The starting design was a 117-residue nanobody, modelled against an HTH cro/C1-type domain-containing protein from Nonomuraea.

Target sequence: MLWEVISALSSLLVGKMAGQLGAWLRQELTRRGYDLAKGGQSQFAREADVHVSIINRVVNKGQGVEIDVLRRIGRALGFNVGEMLVLAGQVERDELPVRPPEELEEASHPEPAPDTNPYSDPYERQVWEMEGLSEFVRRSMIVAMQSAIRMEEEEDKRPNADVRQFRRPS

Starting nanobody: QVQLQESGGGLVQPGGSLRLSCAASGFTFSNYVMRWYRQAPGEEREFVAFINLDGSLANYADSVKGRFTISRDNGKNTLYLQMNSLKPEDTAVYFCVADYRGEPPSWGQGTQVTVSS

Backbone model:
């Protein structure tokens, strides 16, 4: 169905791709029962939510349109934007994606960012990831943490020391 | 071959609501863009709303935006128009219209909606 319409239009438009949306649209609106001599362009413009001057320039002067306008025209006639881009001569049919839509969904699953964090310890890594701090400040905080942990380890050698922070190896 | 049967019209007071239905048969309903048109006495037919093939997108005449909702159920081959906050200006015969690429539109017989106190 979709390819049948595109194929028929391609045959009619050989060597005429640029600026030929207007000829196709005039014929399609006539087939759909719009009386182009008696307000049919204005009627279609209202239905597609497009200003009538734009429809007039397309149909009568062969002018191109912005993609949002092209989409609105297509929606009112049962064509998707890809079909309309081909009909408007803005892309060739073989430039459109050949993959099924479900394969295109895999492009919506971004890969994880590369790990550029230079630290292995979970707490040091967390400080490194803090936003709004310069690299110097982050390194300085990590050095202070390492020093504090070392001091706590030395105090833990006292009898009955019951507060000890374990530092996990990476 | 294309058969469209509207129903749900009637007499309603201003501010009231109606729901129109259009039962479709004789064609593959999901391949057709569907529309509602209306015609008041002495006037030309007026666009009311359209809905695309899968029902994901709709557009409305300015005079009905925010009050009317078009929908479709492709499993039941039925088009709907929910009409709320009805005004006397909405009085008309309402037509279900089926559009297929490259072909003349197919029209239902219409259903009368009258909004009067």
């Amino acid at each position: 169905m979709l390819w049948e319409v595109i194929s028929a239009l391609s045959s009619l438009l050989v060597g005429k791709m640029a600026g030929q949306l207007g000829a196709w649209l005039r014929q399609e609106l006539t087939r759909r029962g719009y009386d182009l001599a008696k307000g049919g362009q204005s009627q279609f413009a209202r239905e597609a939510d497009v200003h009538v001057s734009i429809i007039n320039r397309v149909v009568n002067k062969g002018q191109g349109v912005e993609i949002d306008v092209l989409r609105r025209i297509g929606r009112a006639l049962g064509f998707n934007v890809g079909e309309m881009l081909v009909l408007a001569g803005q892309v060739e049919r073989d430039e459109l994606p050949v993959r099924p839509p479900e394969e295109l969904e895999e492009a919506s699953h971004p890969e994880p960012a590369p790990d550029t964090n230079p630290y292995s310890d979970p707490y040091e890594r967390q400080v490194w990831e803090m936003e709004g701090l310069s690299e110097f400040v982050r390194r300085s905080m990590i050095v202070a943490m390492q020093s504090a942990i070392r001091m706590e380890e030395e105090e833990d050698k006292r009898p009955n020391a019951d507060v000890r922070q374990f530092r996990r190896p990476s | 071959q294309v058969q469209l049967q509207e129903s749900g019209g009637g007499l309603v007071q201003p501010g009231g609501s109606l729901r129109l239905s259009c039962a479709a048969s004789g064609f593959t309903f999901s391949n057709y863009v569907m529309r509602w048109y209306r015609q008041a006495p002495g006037e030309e037919r007026e666009f009311v709303a359209f809905i695309n093939l899968d029902g994901s997108l709709a557009n409305y005449a300015d005079s009905v935006k925010g009050r009317f909702t078009i929908s479709r159920d492709n499993g039941k081959n039925t088009l709907y128009l929910q009409m709320n906050s009805l005004k006397p200006e909405d009085t008309a015969v309402y037509f279900c219209v089926a559009d297929y690429r490259g072909e003349p539109p197919s029209w239902g017989q219409g259903t009368q909606v009258t909004v009067s106190s």

Residues are numbered sequentially along each chain, not by an antibody scheme. Every structure and binding outcome here was computed, and none was measured.

The nanobody met a mostly helical surface with all three CDRs and part of its framework. Its Arg35 and framework residues Tyr37 and Phe47 gathered around the target's Glu47. In CDR2, Phe50 and Leu57 lay against the target's Arg75, while CDR3 stretched across the target's Glu28, Arg32, Phe79 and Glu83. Each new design made one edit to the template, meaning the best design so far.

The first edit was R35K, in CDR1. The binder's Arg35 formed a salt bridge with the target's Glu47 and a hydrogen bond to the backbone of Ala76, though it also sat near the like charge of Arg32. Predicted binding went down. The lysine only grazed the target's Tyr34. It kept the positive charge, but probably lacked the reach and multiple hydrogen-bond donors of arginine.

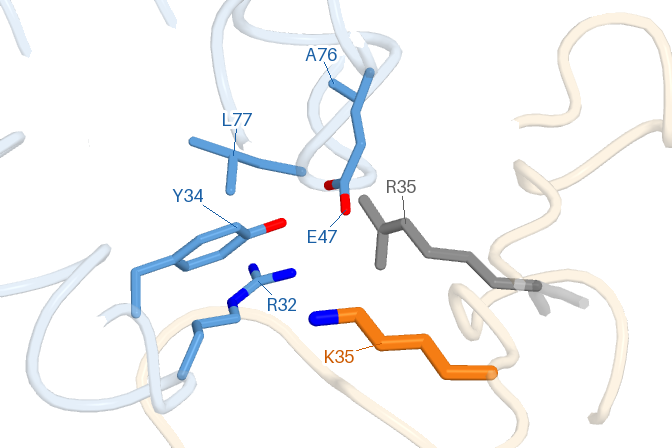
R35K near the target's Arg32, Tyr34, Glu47 and Ala76, with the old side chain gray, the new one orange and target residues blue. The close-ups each come from a single predicted structure, whose polar contacts are dashed; the discussion ignores those that don't recur across predictions.

P105Y changed a CDR3 proline that rested against the target's Arg32. Swapped into the template, it severely impaired predicted binding. The model could no longer place the nanobody with confidence, perhaps because a bulky ring did not fit so close to the target.

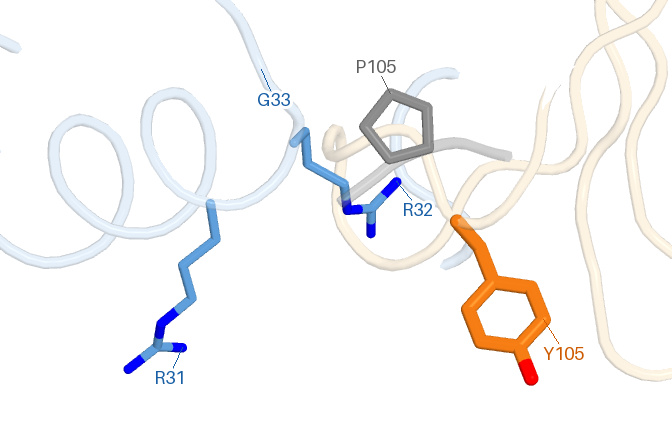
P105Y laid onto the template's pose, beside the target's Arg31, Arg32 and Gly33.

P105Q replaced the same proline, again at the contact with Arg32. It made essentially no difference to modelled complex formation, and the template stayed. The glutamine still leaned on Arg32 and added a backbone-to-backbone hydrogen bond with it. Proline's rigidity was apparently dispensable, provided the replacement was slim enough.

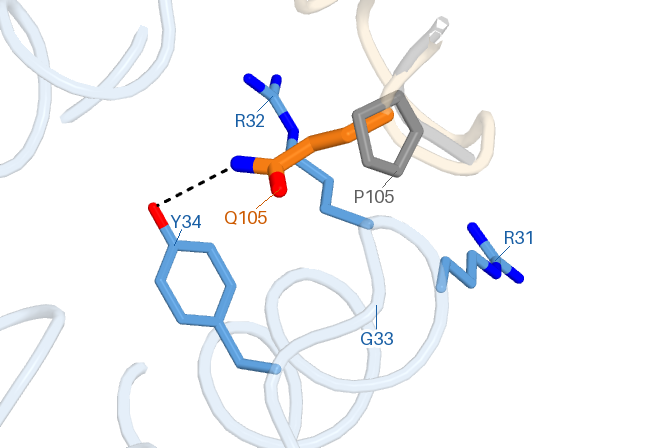
P105Q beside the target's Arg31, Arg32, Gly33 and Tyr34.

Y100M altered a CDR3 tyrosine that only brushed the target's Arg32. The prediction placed this design below the template. No reliable pose emerged, which so slight a contact does not explain. The tyrosine may have been supporting the shape of its own loop.

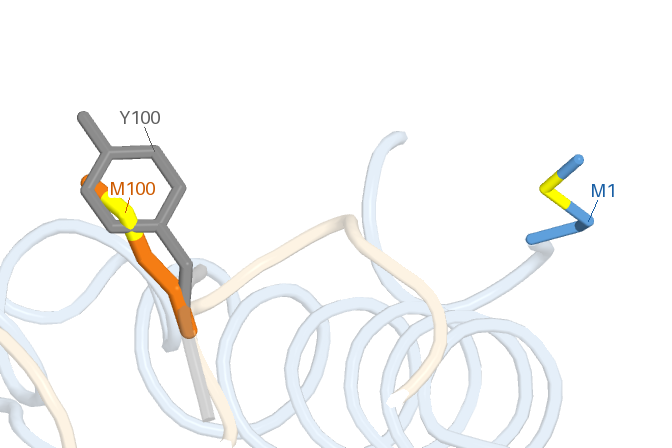
Y100M, drawn with the target's Met1.

Next door, D99M replaced an aspartate that also made only glancing contact with the target's Arg32. Expected binding fell steeply, and the nanobody's position became uncertain. A negative charge may have been useful between the target's Arg32 and the binder's own arginines, and methionine could not supply one.

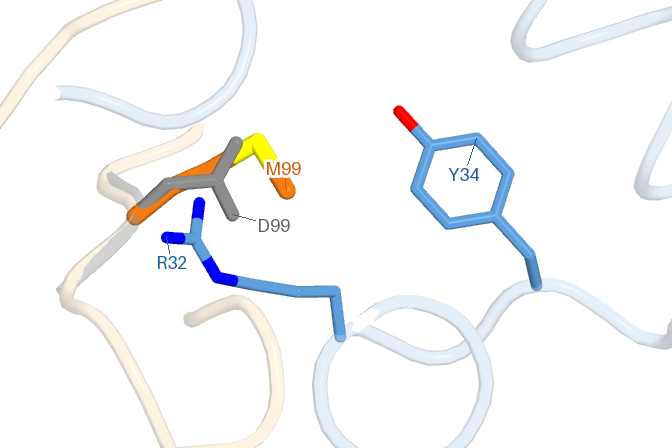
D99M laid onto the template's pose, near the target's Arg32 and Tyr34.

Y100D put an acid in place of the tyrosine at the edge of the target's Arg32. In the model, this badly weakened binding and left no dependable pose. Aspartate fared worse than methionine had, which would fit a position that needs bulk and some hydrophobic character more than it needs a charge.

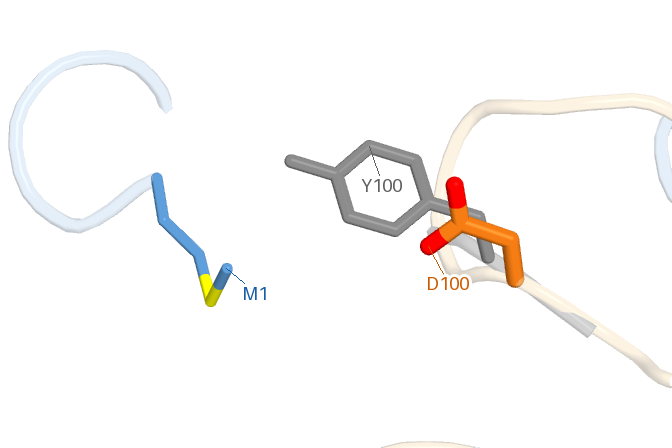
Y100D, drawn with the target's Met1.

F50N moved to CDR2, where the binder's Phe50 lay against the target's Arg75 and Ala76. The predicted consequence for the complex was a large loss, with no convincing placement of the nanobody. A small polar amide probably could not cover the nonpolar surface that the ring had covered.

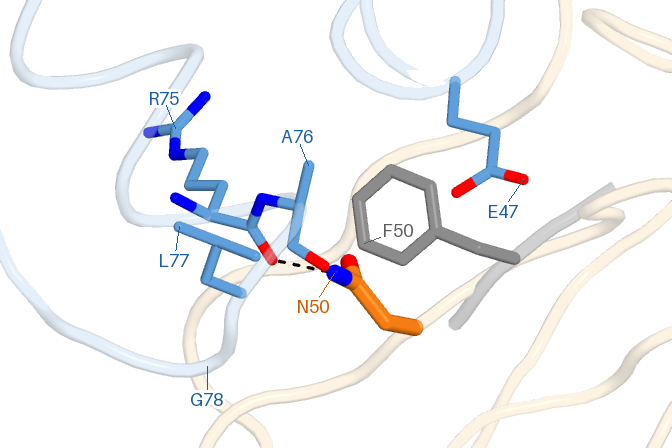
F50N near the target's Glu47, Arg75 and Ala76.

R35I returned to the arginine that paired with the target's Glu47 and bonded to the Ala76 backbone. This design was predicted to bind far less well than the template, and its pose was unresolved. Isoleucine has neither charge nor side-chain donors. Together with the lysine result, that suggested a need for both a positive charge and arginine's particular shape.

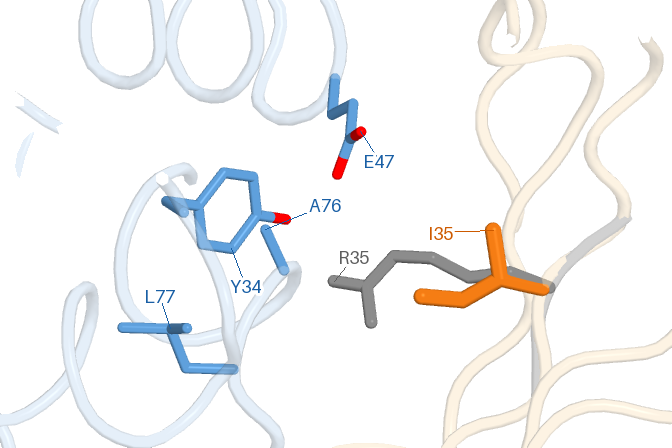
R35I laid onto the template's pose, near the target's Tyr34, Glu47 and Ala76.

R101P replaced a CDR3 arginine with three jobs on the target: a hydrogen bond to the Gly78 backbone, packing against Phe79 and a salt bridge with Glu83. Computed binding dropped sharply, and the model settled on no trustworthy arrangement. Proline cannot form those polar contacts and also restricts the backbone, so either effect could have been responsible.

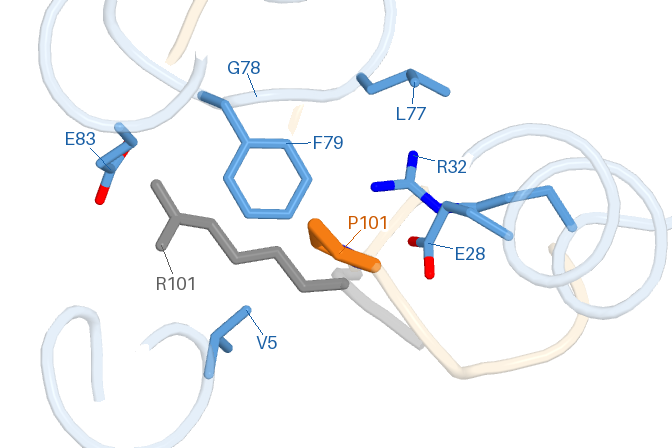
R101P laid onto the template's pose, near the target's Gly78, Phe79 and Glu83.

N59A trimmed a CDR2 asparagine that was hydrogen-bonded to the backbone of the target's Glu47. Introduced into the template, it boosted predicted binding, and this design became the new template. The alanine nestled against the target's Arg46 and Glu47.

Contacts shifted elsewhere too. The binder's Phe50 now touched Glu47, and its Asp99 formed a salt bridge with Arg32. Its Arg35 lost the bond to Ala76 but also escaped the like-charge encounter with Arg32. The smaller side chain may have let the whole nanobody settle more comfortably, at the price of two hydrogen bonds.

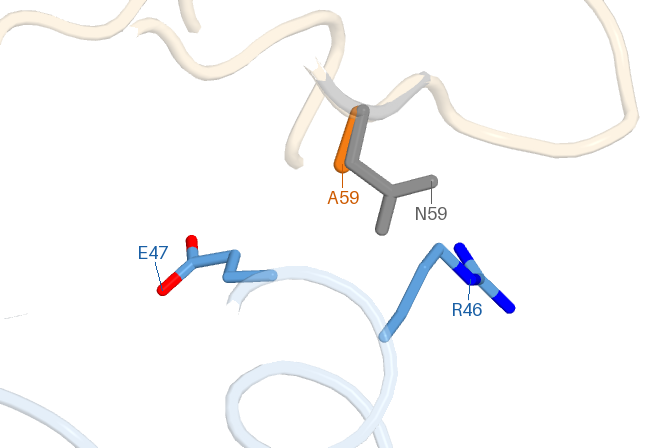
N59A beside the target's Arg46 and Glu47, with the old binder laid onto the new pose.

Y100D was then tried with Ala59 in place. The binder's Tyr100 still had only marginal contact with the target's Arg32. The modelled effect on complex formation was a heavy loss, again without a credible pose. Seeing this on two templates strengthened the idea that the tyrosine mattered for something other than direct contact.

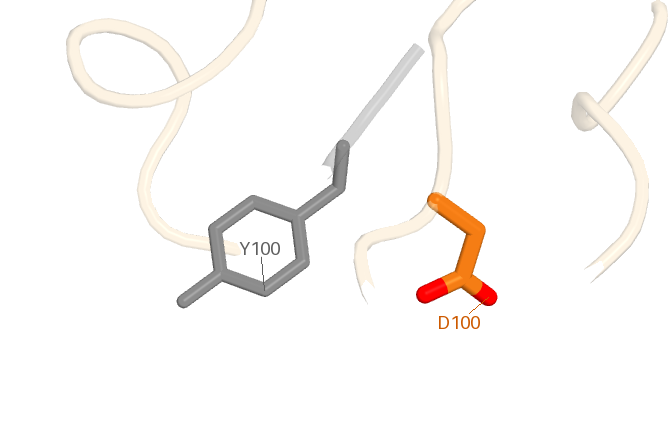
Y100D laid onto the template's pose, with no target residue close enough to be drawn.

G102S added a small side chain to a CDR3 glycine whose backbone was hydrogen-bonded to the target's Glu28. The prediction put it far below the template and could not fix its position on the target. Serine may have cost the loop some of glycine's freedom while being too short to gain anything in return.

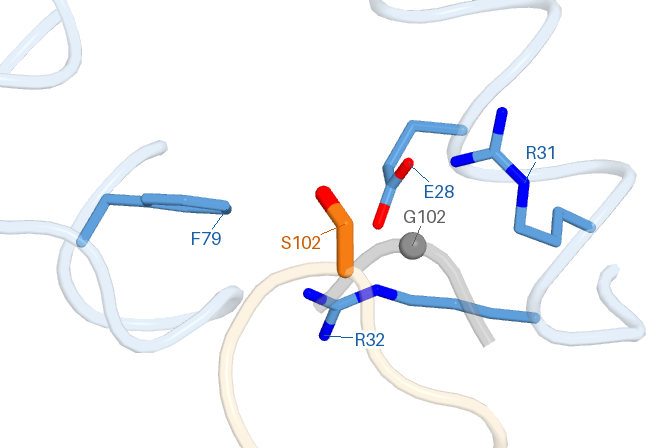
G102S near the target's Glu28, Arg31, Arg32 and Phe79.

V33Y enlarged a CDR1 valine that lightly touched the target's Arg32, Ala76, Leu77 and Gly78. Predicted binding moved strongly downward, and no clear pose was found. With neighbours on several sides, the valine probably occupied a space too tight for tyrosine.

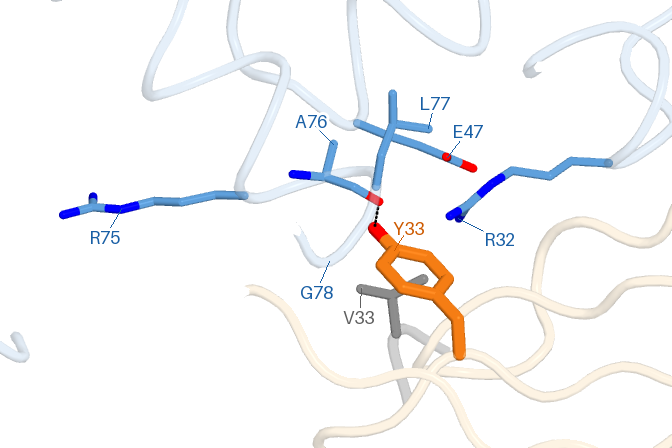
V33Y among the target's Arg32, Ala76, Leu77 and Gly78.

G102Y put a ring on the glycine whose backbone bonded to the target's Glu28. This edit improved computed binding and was carried forward alongside N59A. The tyrosine kept the backbone bond, packed against the target's Trp24 and Phe79, and formed a hydrogen bond with Trp24. Unlike serine, it could reach this aromatic patch, which seemed to outweigh both the loss of glycine and the disappearance of the salt bridge from the binder's Asp99 to Arg32.

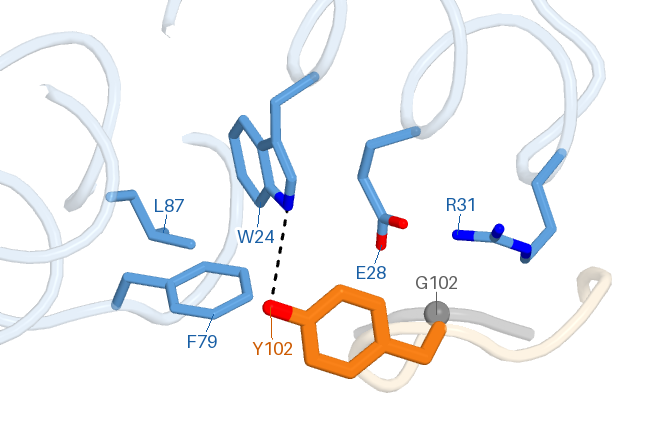
G102Y near the target's Trp24, Glu28, Phe79 and Leu87.

Y102A cut that tyrosine back to a methyl group, removing the side chain that met the target's Trp24 and Phe79. For the modelled complex, the result was a major loss, with no secure pose. Like serine, alanine offered neither glycine's flexibility nor tyrosine's reach. This supported the view that the ring had earned the earlier gain.

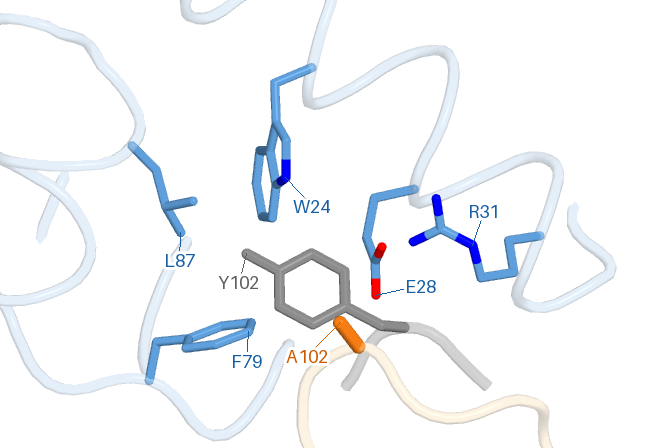
Y102A near the target's Trp24, Glu28, Phe79 and Leu87.

F50Y added a hydroxyl to the CDR2 ring, which in this template rested on the target's Glu47 and Ala76. Its predicted binding came out below the template's. Yet the tyrosine kept both contacts and added hydrogen bonds to the backbones of Arg75 and Ala76, so the contacts alone do not explain the decline. Burying a polar group may have cost more than the bonds repaid, in keeping with the larger loss for asparagine.

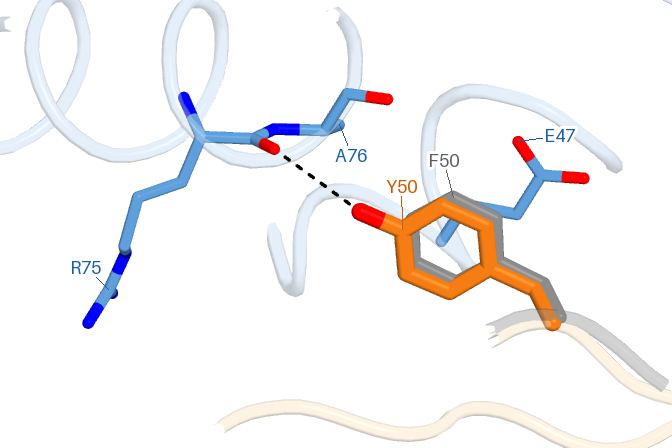
F50Y beside the target's Glu47, Arg75 and Ala76.

N52R replaced a CDR2 asparagine that just reached the target's Arg75. Expected binding declined steeply, and the model gave no firm placement. A long, positively charged side chain next to the target's arginine could have caused repulsion, crowding or both.

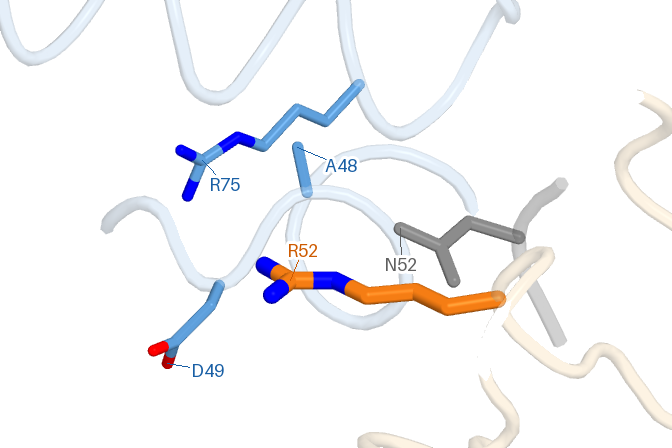
N52R near the target's Ala48, Asp49 and Arg75.

L57Y changed a CDR2 leucine that by now only skimmed the target's Glu47 and Arg75. Placed in the template, it strengthened predicted binding and was kept. The tyrosine lay against the target's Glu47, Asp49 and Arg75 and made a hydrogen bond to the backbone of Arg46, while the binder's Ala59 lost its contact with Glu47. A broad ring with a polar tip likely suited this charged surface better than leucine did.

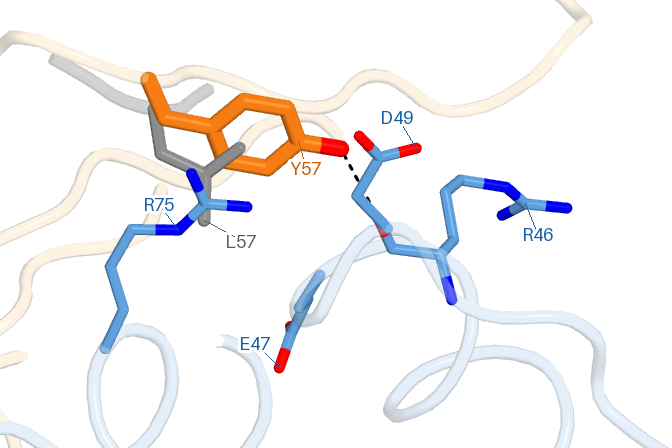
L57Y among the target's Arg46, Glu47, Asp49 and Arg75.

That design, L57Y/N59A/G102Y, was the best overall. It had a confidently modelled interface and was predicted to bind far better than the starting nanobody.

Final sequence: QVQLQESGGGLVQPGGSLRLSCAASGFTFSNYVMRWYRQAPGEEREFVAFINLDGSYAAYADSVKGRFTISRDNGKNTLYLQMNSLKPEDTAVYFCVADYRYEPPSWGQGTQVTVSS

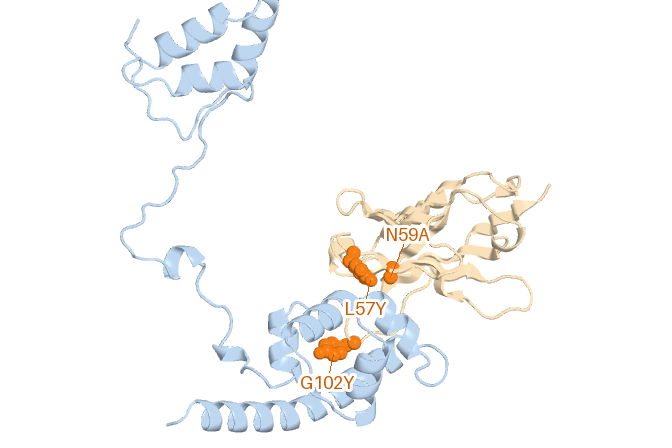
The whole final complex, with the target pale blue, the binder pale orange and the side chains changed from the start as orange spheres.

For this target, the predictions favor a binder with arginines at positions 35 and 101. In the final model, Arg35 paired with the target's Glu47 and hydrogen-bonded to Tyr34, while Arg101 engaged Gly78, Phe79 and Glu83. The binder's framework also contributed, with Tyr37 and Phe47 on the target's Gln43 and Glu44 paired with Lys38, although those positions were never varied.

The predictions also favor aromatic rings at three binder positions: tyrosine at 102 for the target's Trp24 and Phe79, tyrosine at 57 for the surface around Glu47, Asp49 and Arg75, and phenylalanine at 50 against Glu47 and Ala76. Position 59 did better with a small alanine against the target's Arg46. The binder's Asp99 and Tyr100 are worth keeping despite their modest contacts, and position 105 accepted either proline or glutamine.

The binder edits to avoid are bulky rings at 33 and 105, arginine at 52, polar groups at 50, alanine or serine at 102, and the tested replacements for either anchoring arginine, even lysine at 35. Extra hydrogen bonds did not reliably improve predicted binding. What the models seemed to reward was a side chain whose size and polarity matched the patch of target it faced.